Student: How does a nanobody grip a site where greasy side chains sit among charged and polar ones? The target is a thioesterase domain-containing protein from a Chloroflexota bacterium: MEQDEKKYLEDTVKDAIVPYWALLGITPDLNTIEKGKVTLLLPMKEELGTRFTDVMHGGAISSLIDAAAATCTSTLKPQDEEWAGWVTTDLNVSYLNAATKDVSAVATSIRAGKTVVYVQVDVFDSDKRFIASGRVTYLILRPR

The starting nanobody, numbered sequentially, is: EVQLVESGGGLVQAGGSLRLSCVASGIFLINLGNAWYRQPPGNERDWVATIGIVTALEADSVKGRFTVSRDNAKNTLYLQMNSLEPEDTATYYCWDQITQIWGQGTLVTVSS

In silico complex, binder last:
């Protein structure tokens, strides 16, 4: 029973992976997957930098935040429902500290309605500094 | 002027509990990264815990025993320490990442 739910969540997260995330190097931490909570990882690399190549671009951080929230939303899907998709309708980011190292985004659903999901994302670096905060809204699309 | 003042340290027997407080003045802790560090006698400062908006991170050595939290109305950061061990003996410091200001520290001594 518990192993079936864990495998379902892992499969759901893997199915939610987007080619754009691979372009940036964003991956889910499969050991962190829970219903309504997940961590995504983004290793620092030069291509993600600003004109100062050792500082991660805010766009990469925003992309990580959106990806983490999308993945978190996918973990809310019951096994007996079909979703046509889920899409970001609002992304609000506060950039608190420069990111010069690998970052982790911890996404937590703070309210999950039938159609609208609100997700808080906290981003930390490998030194455990709080890098950025995101508030993200997802709309669940269902087949007729 | 920004100040961070820790309190709640003391002598406690192994297995006991303490709650540390860090009261901030001159800055609001809300929406900022706040952390606890500790310095065991004769050693360097080690990271203990960090809190974001809703996410708490704790060092592996204290995970499951220590809990970091923040009360925004009181502008206070807390560290709840349970199941204390002699190895937890240290001066505990709060730290604000934006101002990079440290508190003065509060000594925790855990006797066996």
């Amino acid at each position: 029973m518990e192993q079936d739910e864990k495998k379902y969540l892992e499969d759901t997260v893997k199915d939610a992976i987007v080619p754009y995330w691979a372009l940036l190097g964003i991956t889910p931490d499969l050991n962190t997957i829970e219903k309504g909570k997940v961590t995504l990882l983004l290793p620092m690399k030069e291509e993600l930098g600003t004109r100062f190549t050792d500082v991660m671009h805010g766009g990469a951080i925003s992309s990580l935040i959106d990806a983490a929230a999308a993945t978190c939303t996918s973990t809310l899907k019951p096994q007996d429902e079909e979703w046509a998709g889920w899409v970001t309708t609002d992304l609000n980011v506060s950039y608190l500290n420069a990111a010069t190292k690998d970052v982790s985004a911890v996404a937590t659903s703070i309210r999950a309605g039938k159609t609208v999901v609100y997700v808080q994302v906290d981003v930390f670096d490998s030194d455990k500094r709080f890098i950025a905060s995101g508030r993200v809204t997802y709309l669940i699309l269902r087949p007729r | 002027e920004v100040q961070l003042v820790e309190s709640g340290g003391g002598l406690v027997q192994a297995g006991g509990s303490l709650r540390l407080s860090c009261v901030a003045s001159g800055i609001f802790l809300i929406n900022l990264g706040n952390a606890w560090y500790r310095q065991p006698p004769g050693n360097e400062r080690d990271w203990v815990a960090t809190i974001g908006i809703v996410t708490a991170l704790e060092a592996d050595s204290v995970k499951g025993r220590f809990t970091v939290s923040r009360d925004n109305a009181k502008n206070t950061l807390y560290l709840q320490m349970n199941s204390l061990e002699p190895e937890d003996t240290a001066t505990y410091y709060c730290w604000d990442q934006i101002t990079q200001i440290w508190g003065q520290g509060t000594l925790v001594t855990v006797s066996s």

Tutor: It has to cover the nonpolar patches while giving buried polar groups hydrogen-bond partners. Here its CDR2 loop lies against target strands bearing Val106, Gln120, Asp122 and Phe124, while CDR3 and the framework meet a loop around target Lys128 and Phe130. All structures and shifts in binding here are predictions, not measurements.

Student: The first round changes the binder by L32Q, G33L and T50I. What do the old residues do?

Tutor: Leu32 and Gly33 in CDR1 graze target Phe130, while Thr50 in CDR2 rests on target Phe124 and hydrogen-bonds to the Lys128 backbone. The variant ranks far lower, with no reliable pose. Losing Thr50's hydroxyl or crowding position 33 could be responsible.

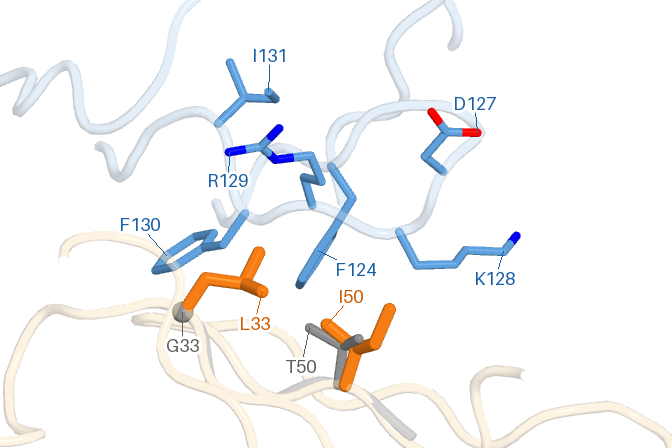
T50I and G33L overlaid on the earlier pose near target Phe124, Lys128 and Phe130, with old side chains gray, new ones orange and target residues blue. Only one of the repeated predictions is pictured each time, with dashes for its possible hydrogen bonds; a bond that most other predictions lack is treated as absent in the text.

Student: What about T55Q, L57I, W95Y and I98L?

Tutor: In CDR2, Thr55 contacts target Val106 and Phe124 and bonds to Asp122 through backbone and side chain, and Leu57 also contacts Phe124. In CDR3, Trp95 and Ile98 brush target Arg129 and Leu96. This is a large predicted loss. Gln55 bonds to target Lys37 and Thr108 but gives up Phe124 and the side-chain bond to Asp122, perhaps because it is too long. Ile57 adds target Lys128, while both CDR3 contacts fade.

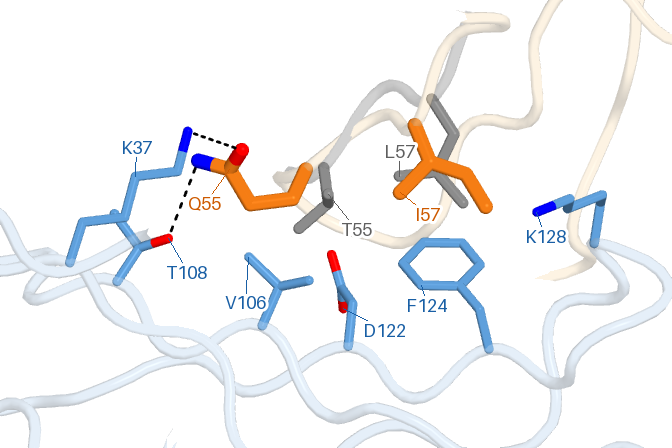
T55Q and L57I with target Lys37, Thr108, Asp122, Phe124 and Lys128.

Student: And T50W, I53N and T55N?

Tutor: Besides the two threonines, this replaces Ile53, which lies against target Gln120, Asp122 and Phe130 and bonds to Asp122 through its backbone. It ranks far worse, and no placement is trustworthy. Three contacts change at once, so the culprit is unclear.

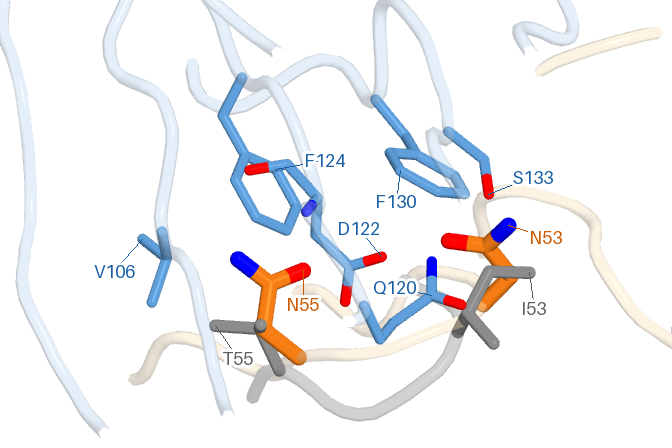
T55N and I53N overlaid on the earlier pose near target Gln120, Asp122 and Phe124.

Student: Next come L32Y, G33K, G52Y and I53M.

Tutor: Leu32, Gly33 and Ile53 all border target Phe130, and Gly52 skims Asp122, Phe124 and Phe130. The predicted loss is large, again without a dependable pose. Large side chains may not fit where the two glycines sit.

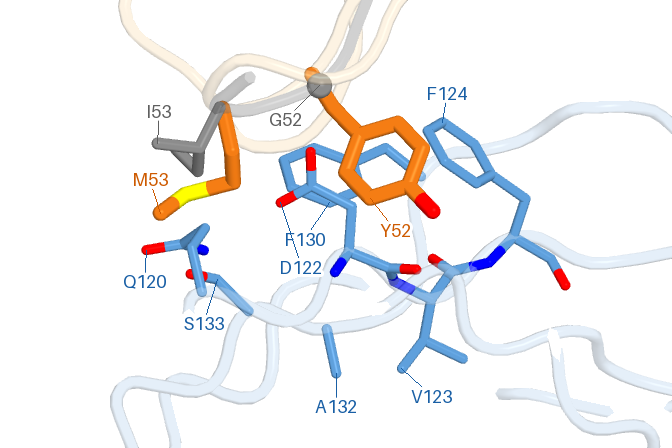
I53M and G52Y overlaid on the earlier pose near target Asp122, Phe124 and Phe130.

Student: What happens with I53G and I98T?

Tutor: They remove Ile53's side chain from target Gln120, Asp122 and Phe130, and replace Ile98 beside Leu96. The pair ranks higher and becomes the best design so far. Gly53 keeps the backbone bond to Asp122, Thr98 makes no lasting contact, and binder Gln97 gains packing against target Arg129. Glycine may let the loop settle more comfortably, though neither change is tested alone.

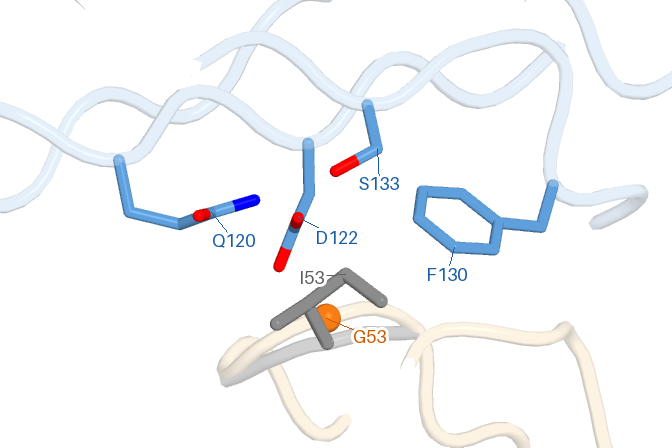
I53G with target Gln120, Asp122 and Phe130.

Student: From there, how do N31G, L32K and E58Y fare?

Tutor: Asn31 and Leu32 lightly touch target Leu96 and Phe130, and Glu58 has no regular partner. The ranking is about level, so the changes are not kept. The contacts stay the same, suggesting these edge positions have some freedom.

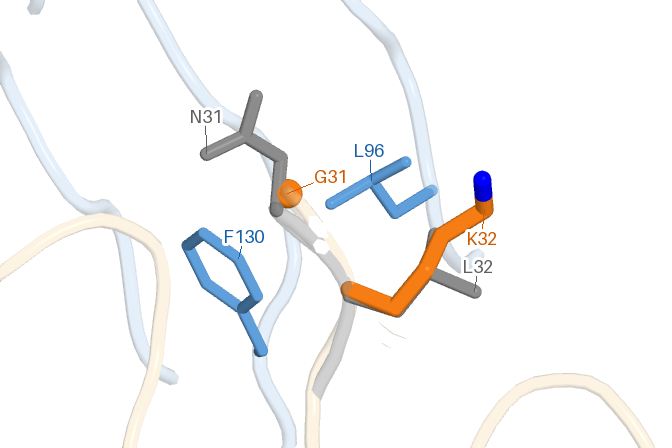
N31G and L32K with target Leu96 and Phe130.

Student: And N31I, V54H and T55N?

Tutor: Asn31 is at the edge, Thr55 holds target Asp122, and Val54 meets target Gln120 while its backbone bonds to Asp122. This ranks lower. Ile31 loses touch, His54 adds target Thr108 and Ile110, and Asn55 bonds to Thr108, Asp122 and the target backbone but leaves Phe124. The added polar contacts may not repay the cost of shedding water and losing that packing.

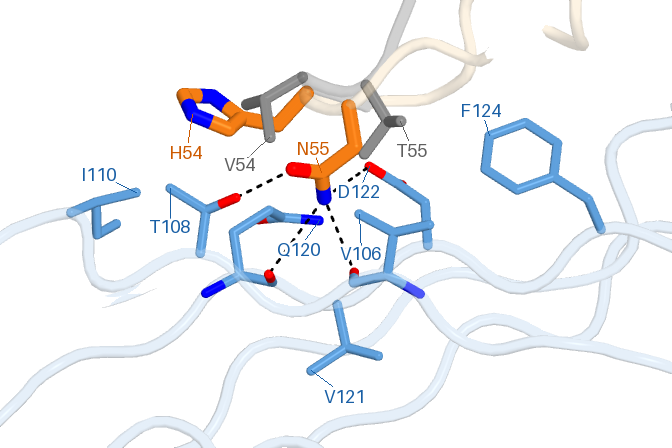
T55N and V54H with target Thr108, Ile110, Gln120, Asp122 and Phe124.

Student: What of I30A, N31G, L32K and V54I?

Tutor: Ile30 has no steady contact, Asn31 and Leu32 graze target Leu96 and Phe130, and Val54 sits on Gln120. The result is a predicted gain, and all four carry forward. Ile54 now reaches target Thr108 too, while Lys32 touches only Phe130. Since N31G and L32K made little difference alongside E58Y, isoleucine's extra carbon is the likeliest explanation, though I30A may contribute.

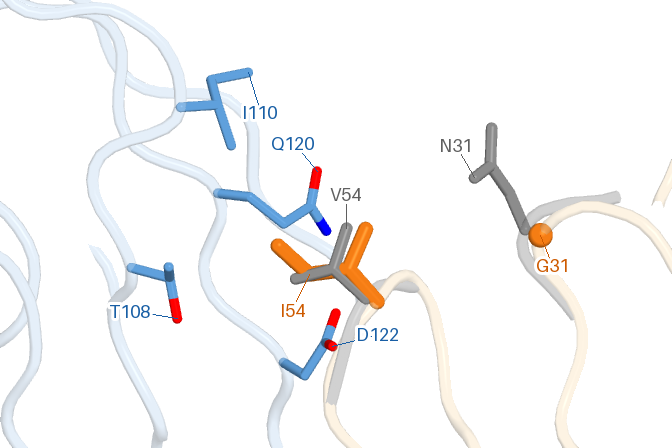
V54I and N31G with target Thr108, Ile110, Gln120 and Asp122.

Student: Then G31N, K32E, I54V and T98I?

Tutor: Gly31 and Lys32 skim target Phe130, Ile54 covers Thr108 and Gln120, and Thr98 has no lasting partner. Against the best design so far, this ranks worse. Glu32 and Ile98 brush target Leu96, but Val54 falls short of Thr108 and binder Gln97 slips off Arg129. Those two lost contacts plausibly account for it.

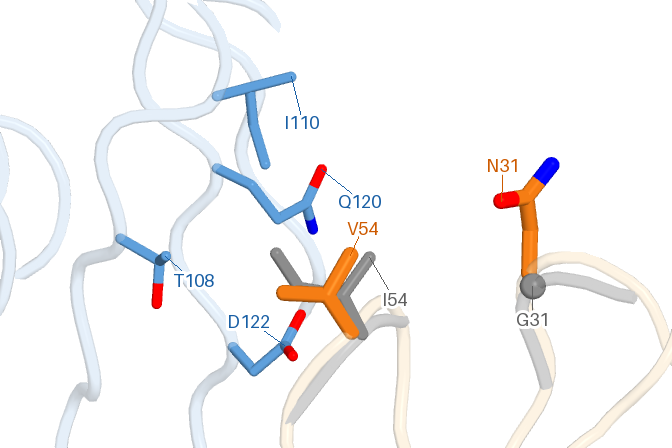
I54V and G31N with target Thr108, Gln120 and Asp122.

Student: How about G33N, T50V, G52Y and T55F?

Tutor: Both glycines lie by target Phe130, Thr50 now only brushes Phe124 and Lys128, and Thr55 still bonds to Asp122. The variant ranks far lower and has no credible pose. Phenylalanine cannot replace Thr55's hydroxyl, and filling the glycine positions may cause clashes.

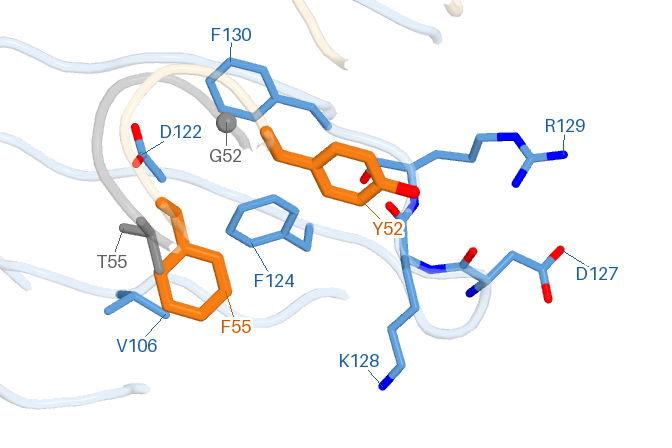
T55F and G52Y overlaid on the earlier pose near target Val106, Asp122, Phe124 and Phe130.

Student: What do T50S and I54F do?

Tutor: They alter Thr50, beside target Phe124 and Lys128, and Ile54, on Thr108 and Gln120. A predicted loss follows. Ser50 no longer touches Phe124, while Phe54 adds target Ile110. The flat ring may fit less well despite its reach, or Thr50's methyl may be missed.

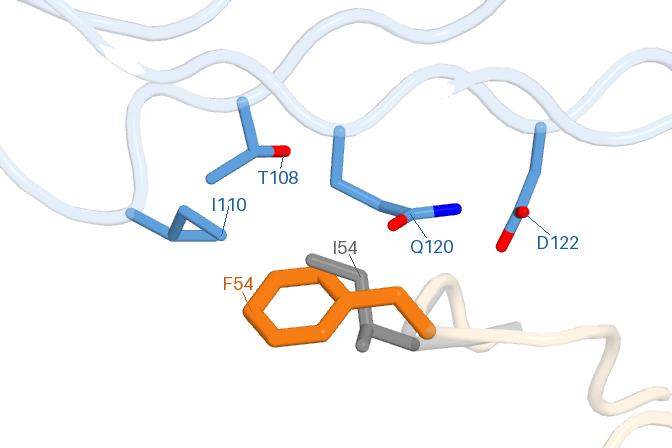
I54F with target Thr108, Ile110, Gln120 and Asp122.

Student: And G31R, G53N, I54L and L57I?

Tutor: Gly31 is peripheral, Gly53 offers only its backbone to target Asp122, Ile54 covers Thr108 and Gln120, and Leu57 rests on Phe124. The set ranks worse. Asn53 meets target Gln120 and Phe130 and bonds to Ser133, Leu54 keeps the same partners, Ile57 contacts Lys128, and binder Thr50 regains its bond to the Lys128 backbone. These contacts don't explain the decline.

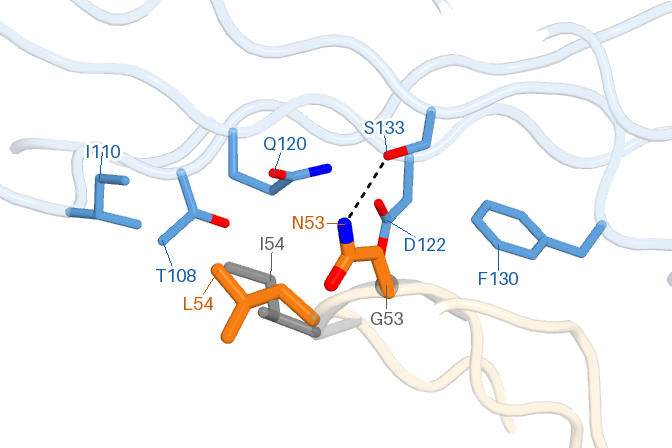
I54L and G53N with target Thr108, Gln120, Phe130 and Ser133.

Student: What about G53R, I54Y and Q97F?

Tutor: Gly53 and Ile54 bond to target Asp122 through their backbones, and Gln97 lies against Arg129 and Phe130, bonding to the Phe130 backbone. Here the predicted loss is large. Arg53 bonds to target Ser94, Tyr54 leaves Thr108 for Val121 and Arg135, and Phe97 retains only Arg129. Binder Thr50 regains its Lys128 bond, but Thr55 loses its side-chain bond to Asp122 and Trp95 comes off Arg129. The bulk probably shifts the interface, and phenylalanine cannot make glutamine's side-chain bonds.

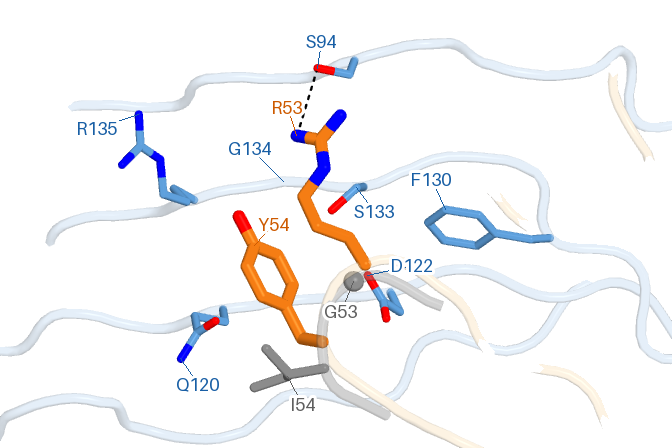
I54Y and G53R with target Ser94, Gln120, Asp122 and Arg135.

Student: Next are G31A, K32G, G53L and I54V.

Tutor: Gly31 and Lys32 graze target Phe130, Gly53 bonds to Asp122, and Ile54 spans Thr108 and Gln120. This ranks lower. Ala31 loses contact, Leu53 meets Gln120, and Val54 again misses Thr108. Packing at 53 apparently does not make up for the shorter side chain at 54.

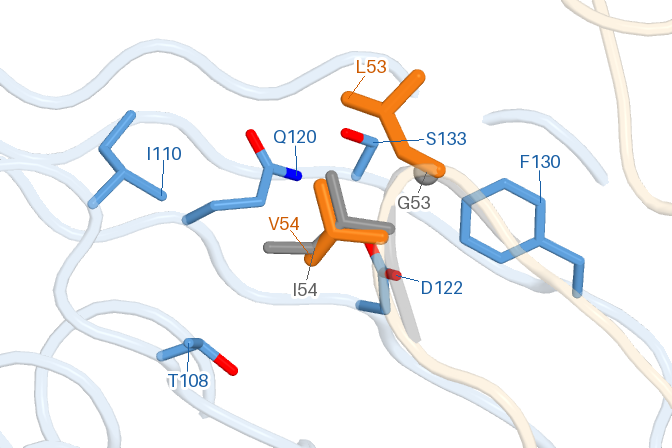
I54V and G53L with target Thr108, Gln120 and Asp122.

Student: And F28S, A56T and Q100D?

Tutor: Phe28 in CDR1, Ala56 in CDR2 and Gln100 in CDR3 have no consistent contact with the target. The variant ranks better, and all three changes are kept. The new residues make no steady contact either, so the interface doesn't explain the gain. An effect on loop shape is only a guess.

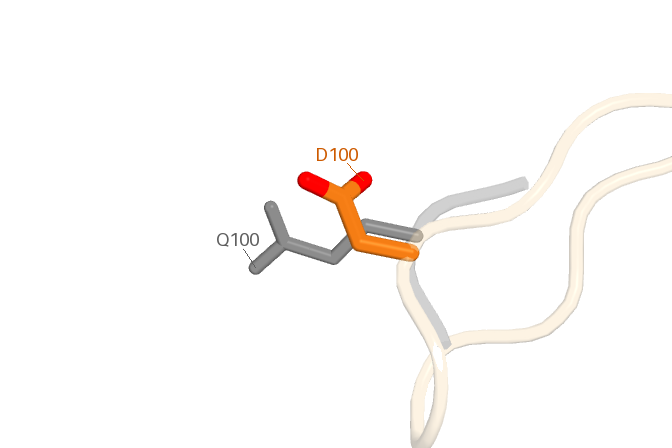
Q100D, with no target residue close enough to be drawn.

Student: What about G31A, G52S and G53N?

Tutor: Gly31 skims target Leu96 and Phe130, Gly52 lies by Asp122, Phe124 and Phe130, and Gly53 bonds to Asp122. This ranks far worse. Ser52 packs against its three neighbors and bonds to Asp122, but Asn53 loses its backbone bond, Ala31 leaves Leu96, and binder Leu57 comes off target Lys128. Even modest side chains here may push the loop out of position.

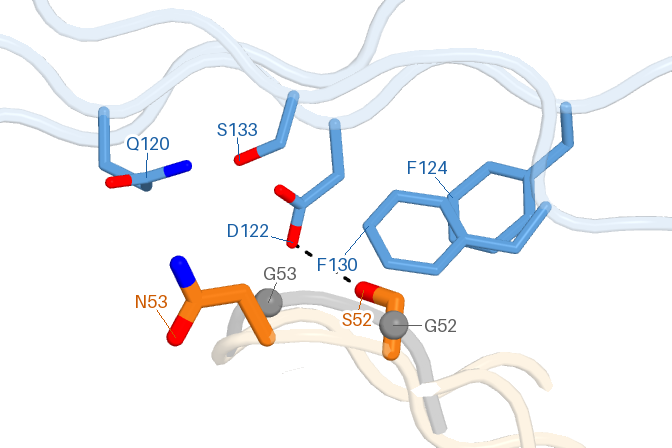
G52S and G53N with target Asp122, Phe124 and Phe130.

Student: Which design comes out best overall?

Tutor: The one carrying F28S, I30A, N31G, L32K, I53G, V54I, A56T, I98T and Q100D. It ranks far higher than the start, with a confidently predicted interface: EVQLVESGGGLVQAGGSLRLSCVASGISLAGKGNAWYRQPPGNERDWVATIGGITTLEADSVKGRFTVSRDNAKNTLYLQMNSLEPEDTATYYCWDQTTDIWGQGTLVTVSS

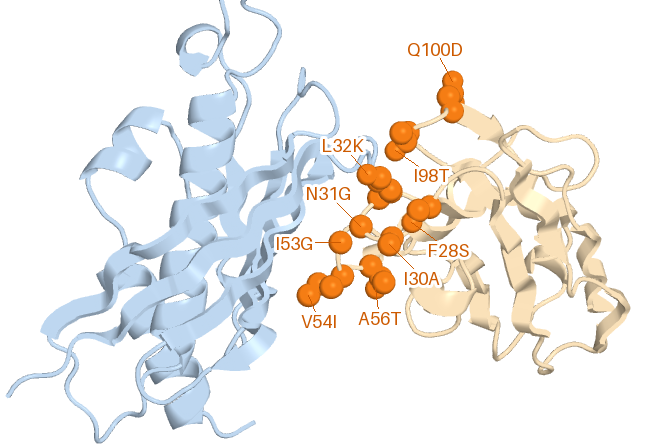
The final complex, with the target pale blue, the binder pale orange and side chains that differ from the start as orange spheres.

Student: So what does this target want from a binder?

Tutor: The predictions favor a CDR2 whose backbone at 53 to 55 bonds to target Asp122. They favor glycine at 52 and 53, a branched aliphatic isoleucine at 54 reaching target Thr108 and Gln120, and threonine at 55, whose small side chain both bonds to Asp122 and packs against Val106 and Phe124. Around that, binder Leu57 covers target Phe124 and Lys128, Trp47 meets Lys128, Trp95 meets Arg129, and polar Gln97 bonds to the Phe130 backbone.

Positions 31 and 32 look more tolerant. The things to avoid appear to be side chains at 33, 52 and 53, rings at 54, and replacing Thr50 or Thr55, though each was tested only alongside other changes. Extra contacts often accompany a lower ranking here, so preserving the close fit around target Asp122 seems to matter more than adding to it.